User: I have a nanobody designed against a Bacillus SDR family NAD(P)-dependent oxidoreductase. How does it sit on the target?

Target, possibly one domain of the protein: MMNFQHKTVIITGAANGIGEAIACGYAKEGARVVLADIDEEKGKRLEEQLRKESYEVYFIKTDVKQEKDIQRLMSFAAEHCKTIDIFIWQ

Starting binder: EVQLVESGGGLVQPGGSLTLSCAASGSISSLNFMAWYRQAPGKKRELVAGIFSNGIAFYMDSVKGRFTISRDNAKNSVYLQMNSLRAEDTAVYYCTADESKHIIIRELGYWGQGTLVTVSS

This is the structural model for those sequences.
């Protein structure tokens, strides 16, 4: 539960089943999780669900084929989360 | 097993430019992610820029607009064009690469030995 305390994990494709499972796993280990997915509806729903369990989670709508979106994602993580430790690329 | 060798570091005046190069060799199947990190004396190692195998690149805010990362998949090489250099860019620059889709930025799979960049008048 403390293996990733103070660590920031960015997960692309986070609104799908595999990405969702990865996000939940890191959140339970104490990580700050940034969810990145093009599906805004599913992404915000997952953010809300994890926050109800008192995990620190943020959703950023991201098209991984667009450099502008990836740059905005990285800038958000650096600014709001202070560190970027793990990046799950799907 | 992958080996990374950096080159191109040196002494440069503020406002100057340098190009860093990194060549990967060995048993290479696929490098999904390549990146440059730097470590200034007394500071933690920090990510500078990264680039995925599909060519999508990103930059930390401190270097955005001044540095450009690129890769040549045929040569298994990554480059960092550094322009408008400042004293705070002085650091040892490390090339990194990972074959995994799950990239642990502090624990990337392969690291070079580093190349020193000194920005001083």
């Amino acid at each position: 539960m403390m293996n990733f305390q103070h660590k920031t994990v960015i997960i692309t494709g986070a609104a799908n089943g595999i990405g969702e499972a990865i996000a939940c796993g890191y959140a339970k280990e104490g990580a700050r999780v940034v969810l990145a997915d093009i599906d805004e509806e599913k992404g915000k729903r997952l953010e809300e669900q994890l926050r109800k369990e008192s995990y620190e989670v943020y959703f950023i709508k991201t098209d991984v084929k667009q450099e502008k979106d990836i740059q905005r994602l990285m800038s958000f993580a650096a600014e709001h989360c202070k560190t970027i430790d793990i990046f799950i690329w799907q | 097993e992958v080996q990374l060798v950096e080159s191109g570091g040196g002494l440069v005046q503020p406002g100057g430019s340098l190009t860093l190069s990194c060549a990967a060799s060995g048993s290479i199947s696929s490098l999904n992610f390549m990146a440059w990190y730097r470590q200034a004396p007394g500071k933690k190692r920090e990510l500078v820029a990264g680039i995925f195998s599909n060519g999508i690149a990103f930059y930390m805010d401190s270097v955005k607009g001044r540095f450009t990362i690129s890769r040549d998949n045929a040569k298994n090489s990554v480059y960092l064009q550094m322009n408008s250099l400042r004293a705070e860019d002085t650091a040892v620059y490390y090339c990194t690469a990972d074959e995994s889709k799950h990239i642990i930025i502090r624990e990337l799979g392969y690291w070079g030995q580093g190349t020193l960049v000194t920005v001083s008048s």

Expert: The structures and every gain or loss in binding are computed predictions, with no measurement to confirm them. Numbering is sequential along each chain, not an antibody scheme.

The binder's CDR2 lies against a target helix, with Ile56 on Glu67 and Ile70, and Phe58 on Ile70 and Met74. Framework residues Met60, Asp61 and Lys64 meet the same helix, while binder Phe52 rests on target Phe87 and Trp89. CDR3 pairs backbone to backbone with target Asp85, Phe87 and Trp89, and its Arg106 forms a salt bridge with Asp85.

User: Call the best design so far the parent. Rate H102Y as positive, negative or null for affinity.

Expert: Null, by prediction, so the parent stays. In CDR3, His102 packs against target Ile88, whereas tyrosine only grazes Phe87 and Ile88. Binder Ile105 also loses its packing on Asp85, at no evident cost.

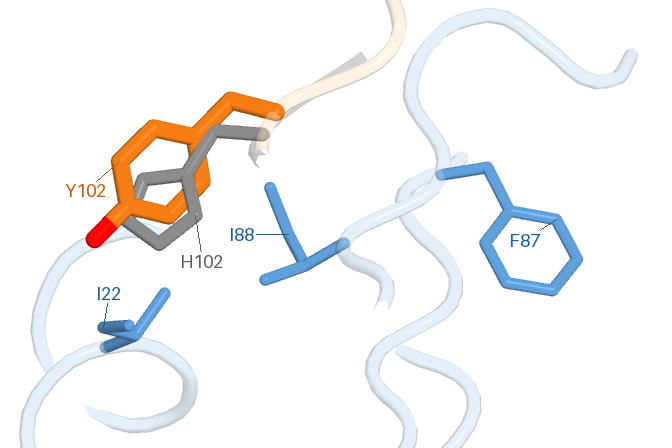
H102Y near Ile22, Phe87 and Ile88, with the old side chain gray, the new one orange and target residues blue. In every panel, a dashed line is a polar contact in that particular model; the discussion ignores those that don't recur across predictions.

User: Should the F33M variant bind worse than the parent?

Expert: Yes, it is predicted to bind worse. Phe33 in CDR1 has no stable target contact, and the variant cannot be placed reliably, so the contacts leave the loss unexplained.

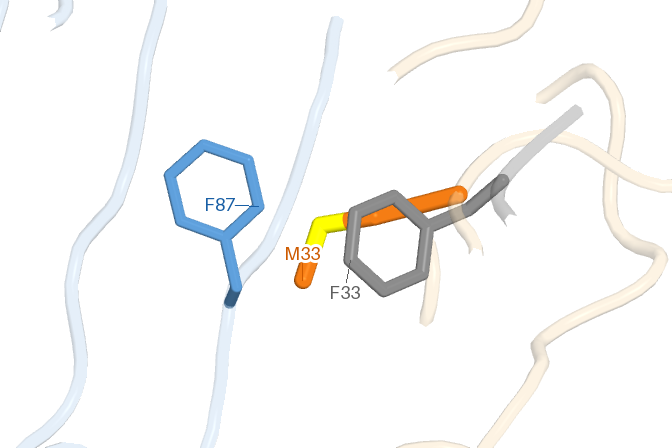
F33M beside target Phe87.

User: Does I56D disrupt association with the target?

Expert: Yes, predicted association weakens. Ile56 lies against target Glu67 and Ile70, and the variant has no dependable pose. Aspartate plausibly gives up nonpolar contact while bringing a negative charge close to Glu67.

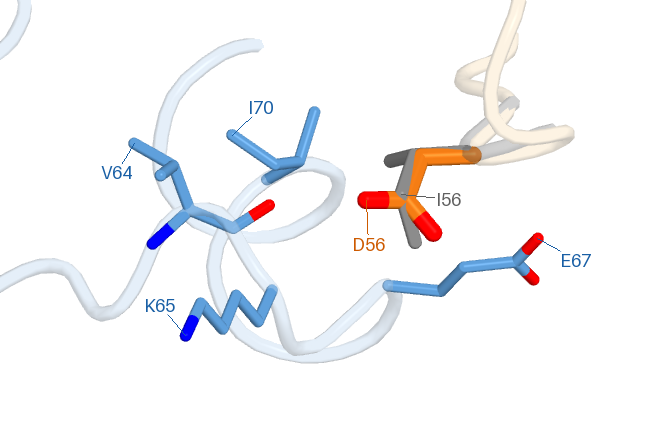
I56D laid onto the earlier design's pose, near target Glu67 and Ile70.

User: How does I56Q+K101I rate for affinity?

Expert: Negative, most likely, as computed. The mutations replace Ile56 at the target helix and CDR3's Lys101, whose backbone bonds to that of target Trp89. The variant's placement is uncertain, and neither mutation can be blamed separately.

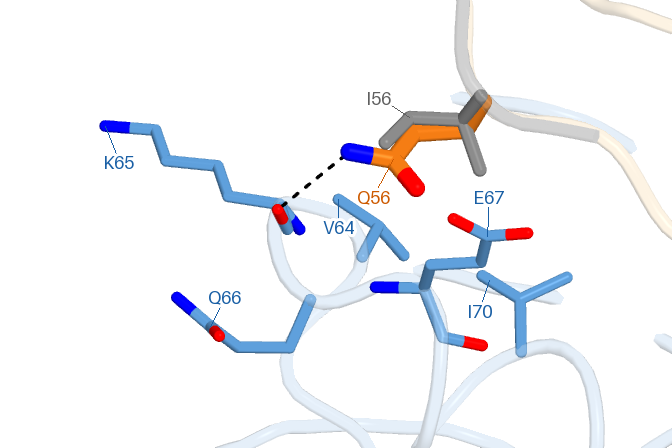
I56Q beside target Val64 through Glu67 and Ile70.

User: In deciding what to keep, should we expect F58L to bind worse?

Expert: Yes, the prediction is worse than the parent. Phe58 covers target Ile70 and Met74. No trustworthy pose emerges with leucine, but a smaller, branched side chain may fit this nonpolar patch less well than a flat ring.

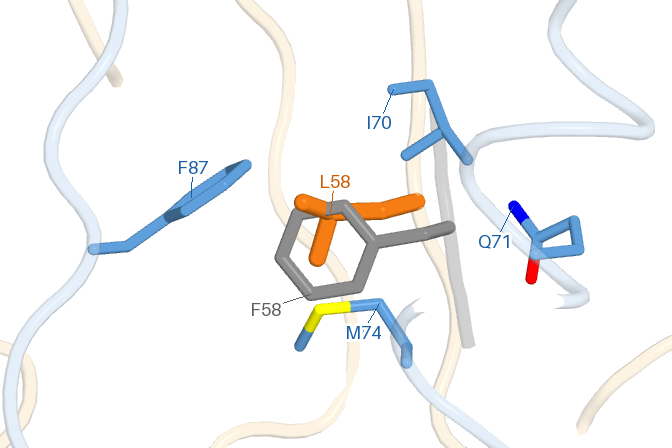
F58L with target Ile70, Gln71, Met74 and Phe87.

User: Does I105L disrupt association?

Expert: No, association is predicted to improve, and this variant becomes the parent. In CDR3, Ile105 packs against target Asp85 and Phe87. Leucine keeps the backbone hydrogen bond to Asp85 but rests on Ile84 and Asp85. Branching farther from the backbone may suit the space beside nonpolar Ile84.

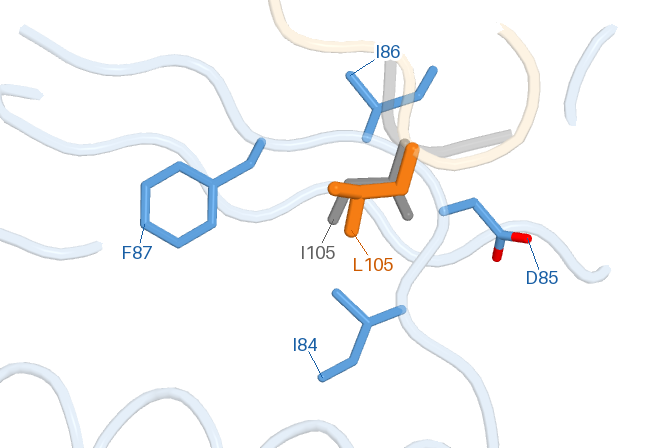
I105L alongside target Ile84 through Phe87.

User: Rate H102F on this parent.

Expert: Most likely null in the model, so it is not kept. Phenylalanine retains histidine's contact with target Ile88 and also reaches Ile22, but the added nonpolar contact brings no clear benefit.

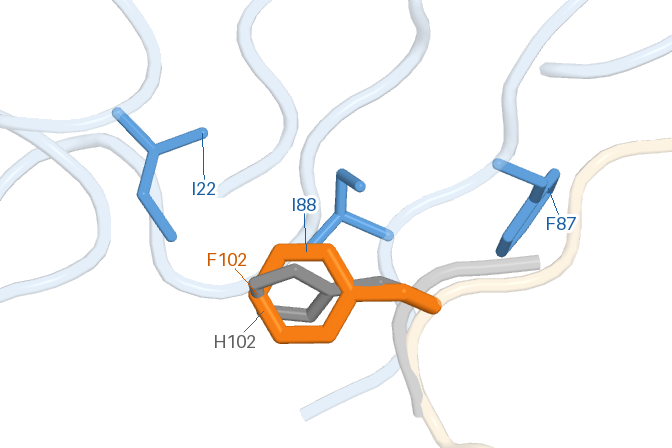
H102F with target Ile22, Phe87 and Ile88.

User: Should G55E+F58L bind worse than the parent?

Expert: Yes, weaker binding is expected. Binder residue 55 only brushes target Glu67 before and after, and Leu58 touches Ile70 and Met74 as Phe58 does. F58L is unfavorable alone on the starting design, so it may account for the loss, though repulsion between Glu55 and Glu67 could contribute.

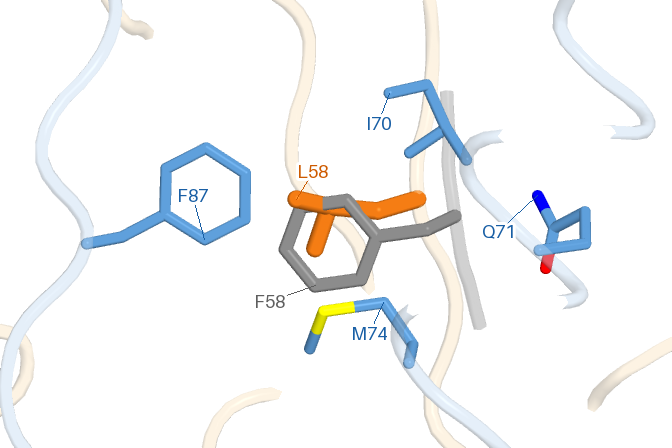
The F58L mutation of this pair, near target Ile70 and Met74.

User: Does G55N+A57N disrupt association?

Expert: Yes, predicted association is severely disrupted. In the parent's CDR2, Gly55 skims target Glu67 and Ala57 bonds to it through the backbone. The variant has no reliable pose. Larger side chains may crowd or reshape the loop, but their effects cannot be separated.

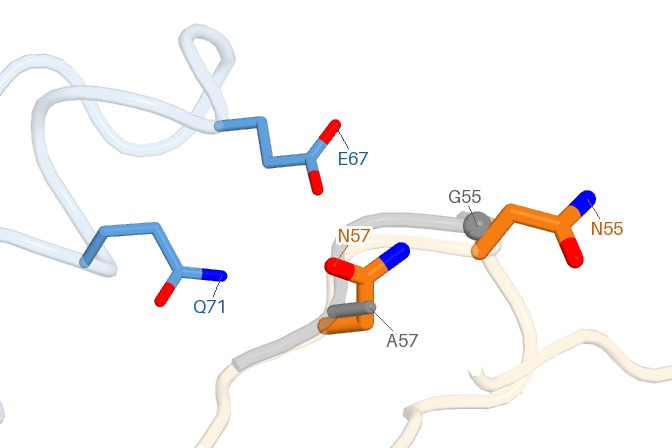
G55N+A57N near target Glu67 and Gln71.

User: Is F58Y positive, negative or null for affinity?

Expert: Negative, by prediction. The ring trades target Ile70 for Gln71 while keeping Met74, and binder Asn54 gains contact with Trp89. The added hydroxyl may draw the ring away from nonpolar Ile70. Together with the leucine result, this suggests that both shape and polarity matter here.

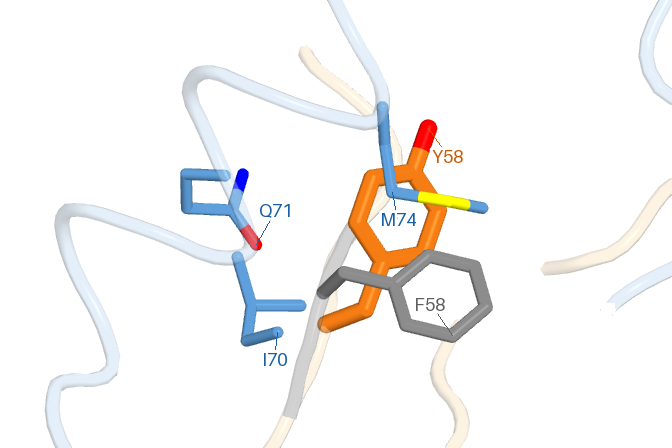
F58Y against target Ile70, Gln71 and Met74.

User: Would L105R bind worse than the parent?

Expert: Yes, it is modelled as worse. Leu105 sits against target Ile84 and Asp85, and the arginine variant cannot be positioned with confidence. A salt bridge to Asp85 might seem attractive, but the site appears to prefer a compact nonpolar side chain.

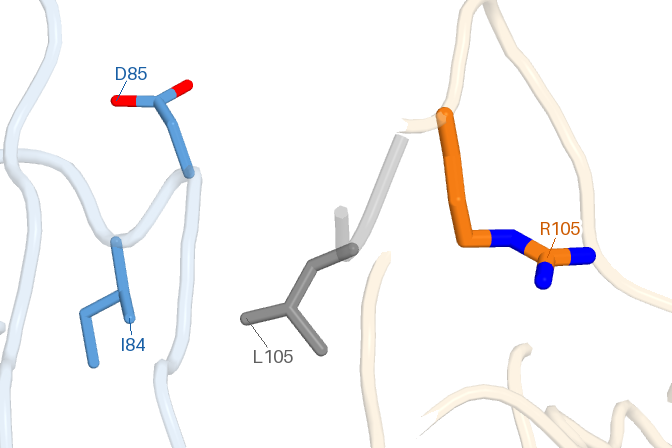
L105R laid onto the earlier design's pose, beside target Ile84 and Asp85.

User: Does F52M disrupt association?

Expert: No, computed association is about the same, and the parent stays. Methionine touches target Phe87 and Trp89 just as Phe52 does, suggesting that a flexible nonpolar chain can stand in for this ring.

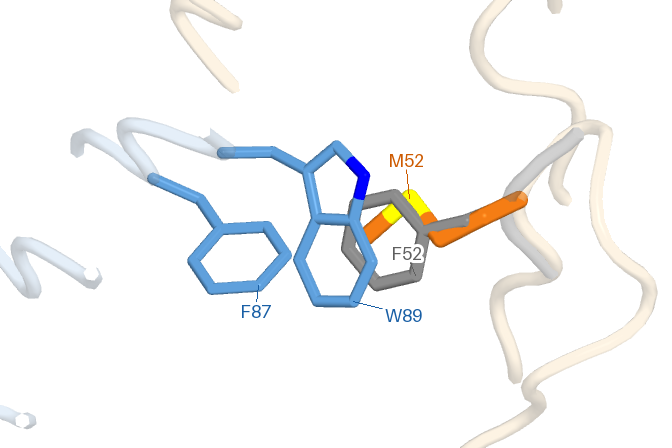
F52M against target Phe87 and Trp89.

User: Rate L108D for affinity.

Expert: Strongly positive, by prediction, and it becomes the parent. Neither leucine nor aspartate at this CDR3 position makes a lasting target contact, but the pose shifts. In the binder's framework, Tyr37 gains a hydrogen bond to the backbone of target Ile84, and Leu47 and Met60 pack against that residue. Meanwhile Phe52 leaves target Phe87, Ile56 leaves Ile70, and Lys101 loses its backbone bond to Trp89.

The effect seems indirect. Aspartate may change how CDR3 lies, letting the framework reach the target.

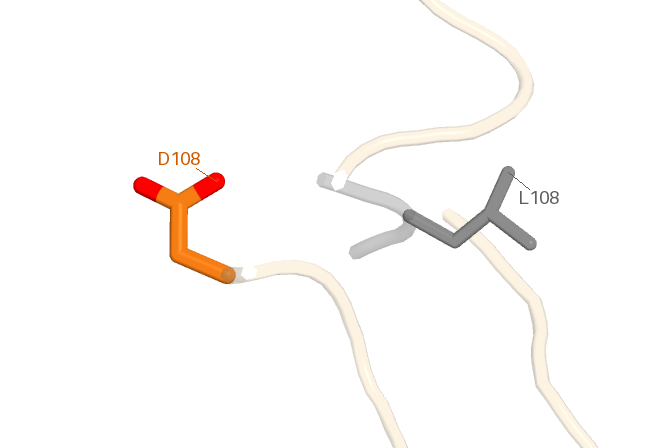
L108D with the old binder laid onto the new pose and no target residue close enough to draw.

User: Should I56Q+Y59T bind worse than this parent?

Expert: No, it is predicted to bind better, and both mutations carry forward. Ile56 packs against target Glu67, whereas Gln56 lightly touches Val64 through Glu67 and Ile70. Thr59 keeps tyrosine's backbone hydrogen bond to Gln71, and binder Phe52 gains contact with Ile70. This pair alone does not show which mutation helps.

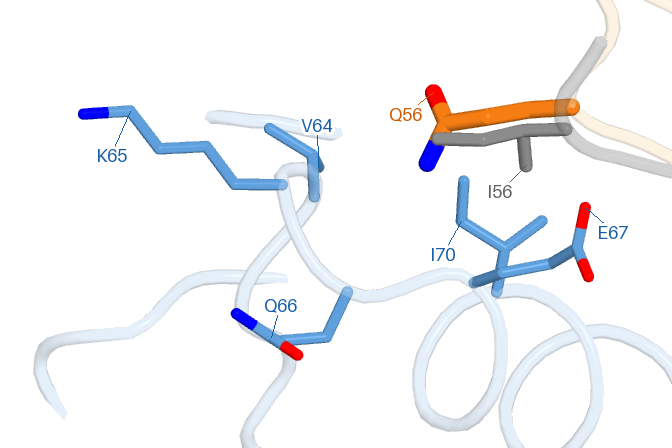
The I56Q mutation of this pair, near target Val64 through Glu67 and Ile70.

User: Does the reversal Q56I disrupt association?

Expert: No, predicted association is essentially unaffected, so Gln56 stays. Isoleucine replaces glancing contacts with packing on target Lys65, Glu67 and Ile70, while binder Phe52 and Glu107 lose packing on Ile70 and Lys7, respectively. Since either residue serves at 56, Y59T probably supplies the preceding gain.

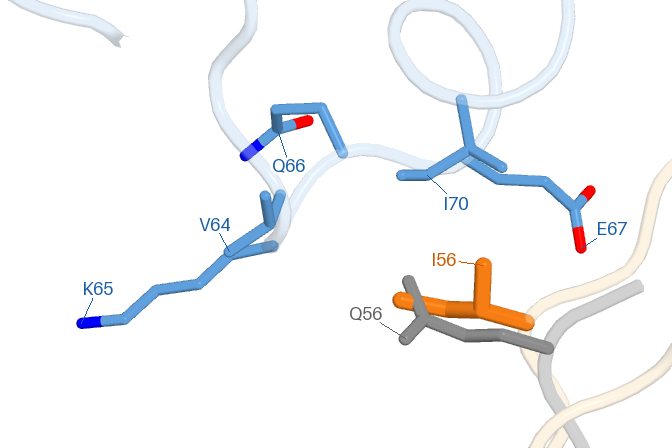
Q56I with target Lys65, Glu67 and Ile70.

User: How does F33M+Q56I rate?

Expert: Null for predicted affinity, leaving the parent unchanged. Unlike Phe33, Met33 reaches target Phe87, and Ile56 again packs where glutamine only grazes. Binder Phe52 swaps Ile70 for Phe87, and Ile103 loses Ile88. F33M is unfavorable in the starting design yet tolerated here, so its effect seems to depend on the surrounding sequence and pose.

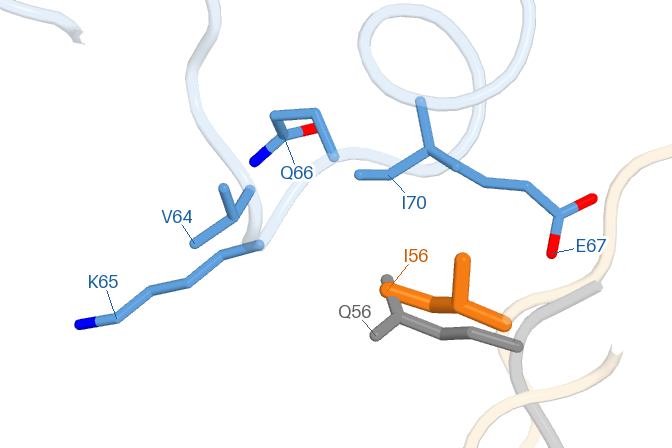
The Q56I mutation of this pair, near target Lys65, Glu67 and Ile70.

User: Should we expect F33M+T59Y to bind worse?

Expert: Yes, far worse in the prediction. Binder Met33 and Phe52 both gain contact with target Phe87, and residue 59 keeps its backbone bond to Gln71, so the contacts do not explain the drop. Because F33M is tolerated alongside Q56I, the return to Tyr59 is the likelier cause.

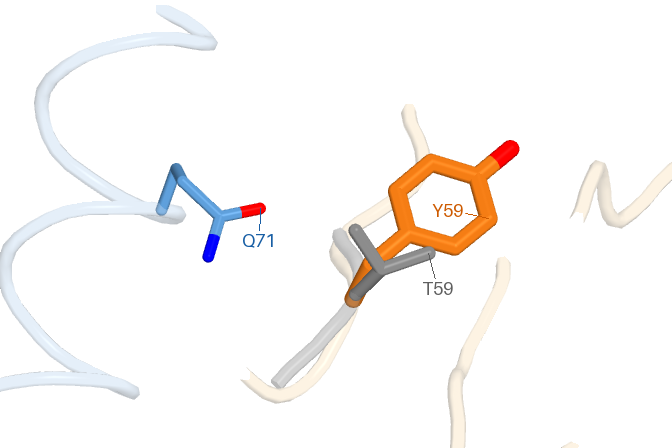
T59Y beside target Gln71.

User: Does H102Y+R106V disrupt association?

Expert: Yes, modelled association falls sharply. Tyr102 keeps the backbone pairing with target Trp89 but loses histidine's additional hydrogen bond to that backbone. Arg106 only skims Asp85 in this parent, whereas Val106 bonds to its backbone and packs against Asp85 and Phe87.

Binder Phe33 gains Phe87 and Leu105 gains Ile86, but Phe52 loses Ile70, Ile104 loses Trp89, and Leu105 loses its backbone bond to Phe87. This suggests a less favorable alignment of CDR3 along the target strand. H102Y is neutral alone, but in the earlier pose, so neither mutation can be singled out.

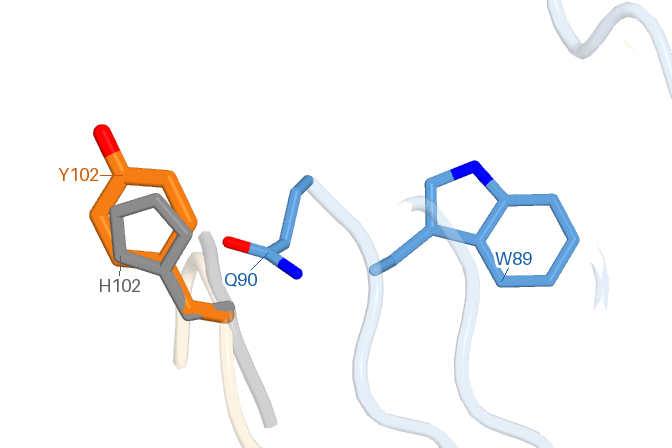
H102Y beside target Trp89 and Gln90.

User: Which design is best overall?

Expert: The one carrying I56Q+Y59T+I105L+L108D. It is predicted to bind far better than the start, with a confidently modelled interface.

Final binder: EVQLVESGGGLVQPGGSLTLSCAASGSISSLNFMAWYRQAPGKKRELVAGIFSNGQAFTMDSVKGRFTISRDNAKNSVYLQMNSLRAEDTAVYYCTADESKHIILREDGYWGQGTLVTVSS

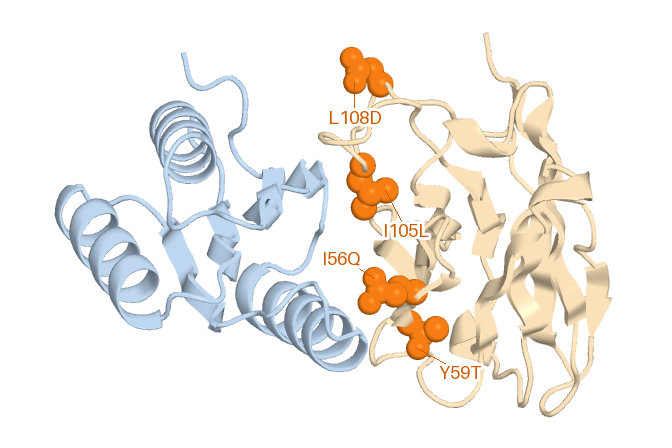
The whole final complex, with the target pale blue, the binder pale orange and side chains that differ from the start as orange spheres.

User: What does this target want from a binder?

Expert: The predictions favor a CDR3 that pairs with the target strand and covers it with nonpolar side chains. Binder Ile104 and Leu105 bond to the backbone of Phe87, Ile103 covers Ile88, and His102 bonds to Trp89. Nearby, binder Glu107 forms a salt bridge with Lys7. Aspartate is favored over leucine at 108, apparently helping framework Tyr37 and Leu47 meet target Ile84.

At the target helix, they favor phenylalanine at binder position 58, over Ile70, Gln71 and Met74, and probably threonine at 59. The backbones of Ala57 and Thr59 bond to Glu67 and Gln71, and Asp61 bonds to Ser75. Position 52 accepts phenylalanine or methionine in the earlier pose, and 56 accepts glutamine or isoleucine in the later one.

On the parents where they appear, the predictions disfavor aspartate at 56, leucine or tyrosine at 58, arginine at 105, and especially the pairs G55N+A57N, F33M+T59Y and H102Y+R106V.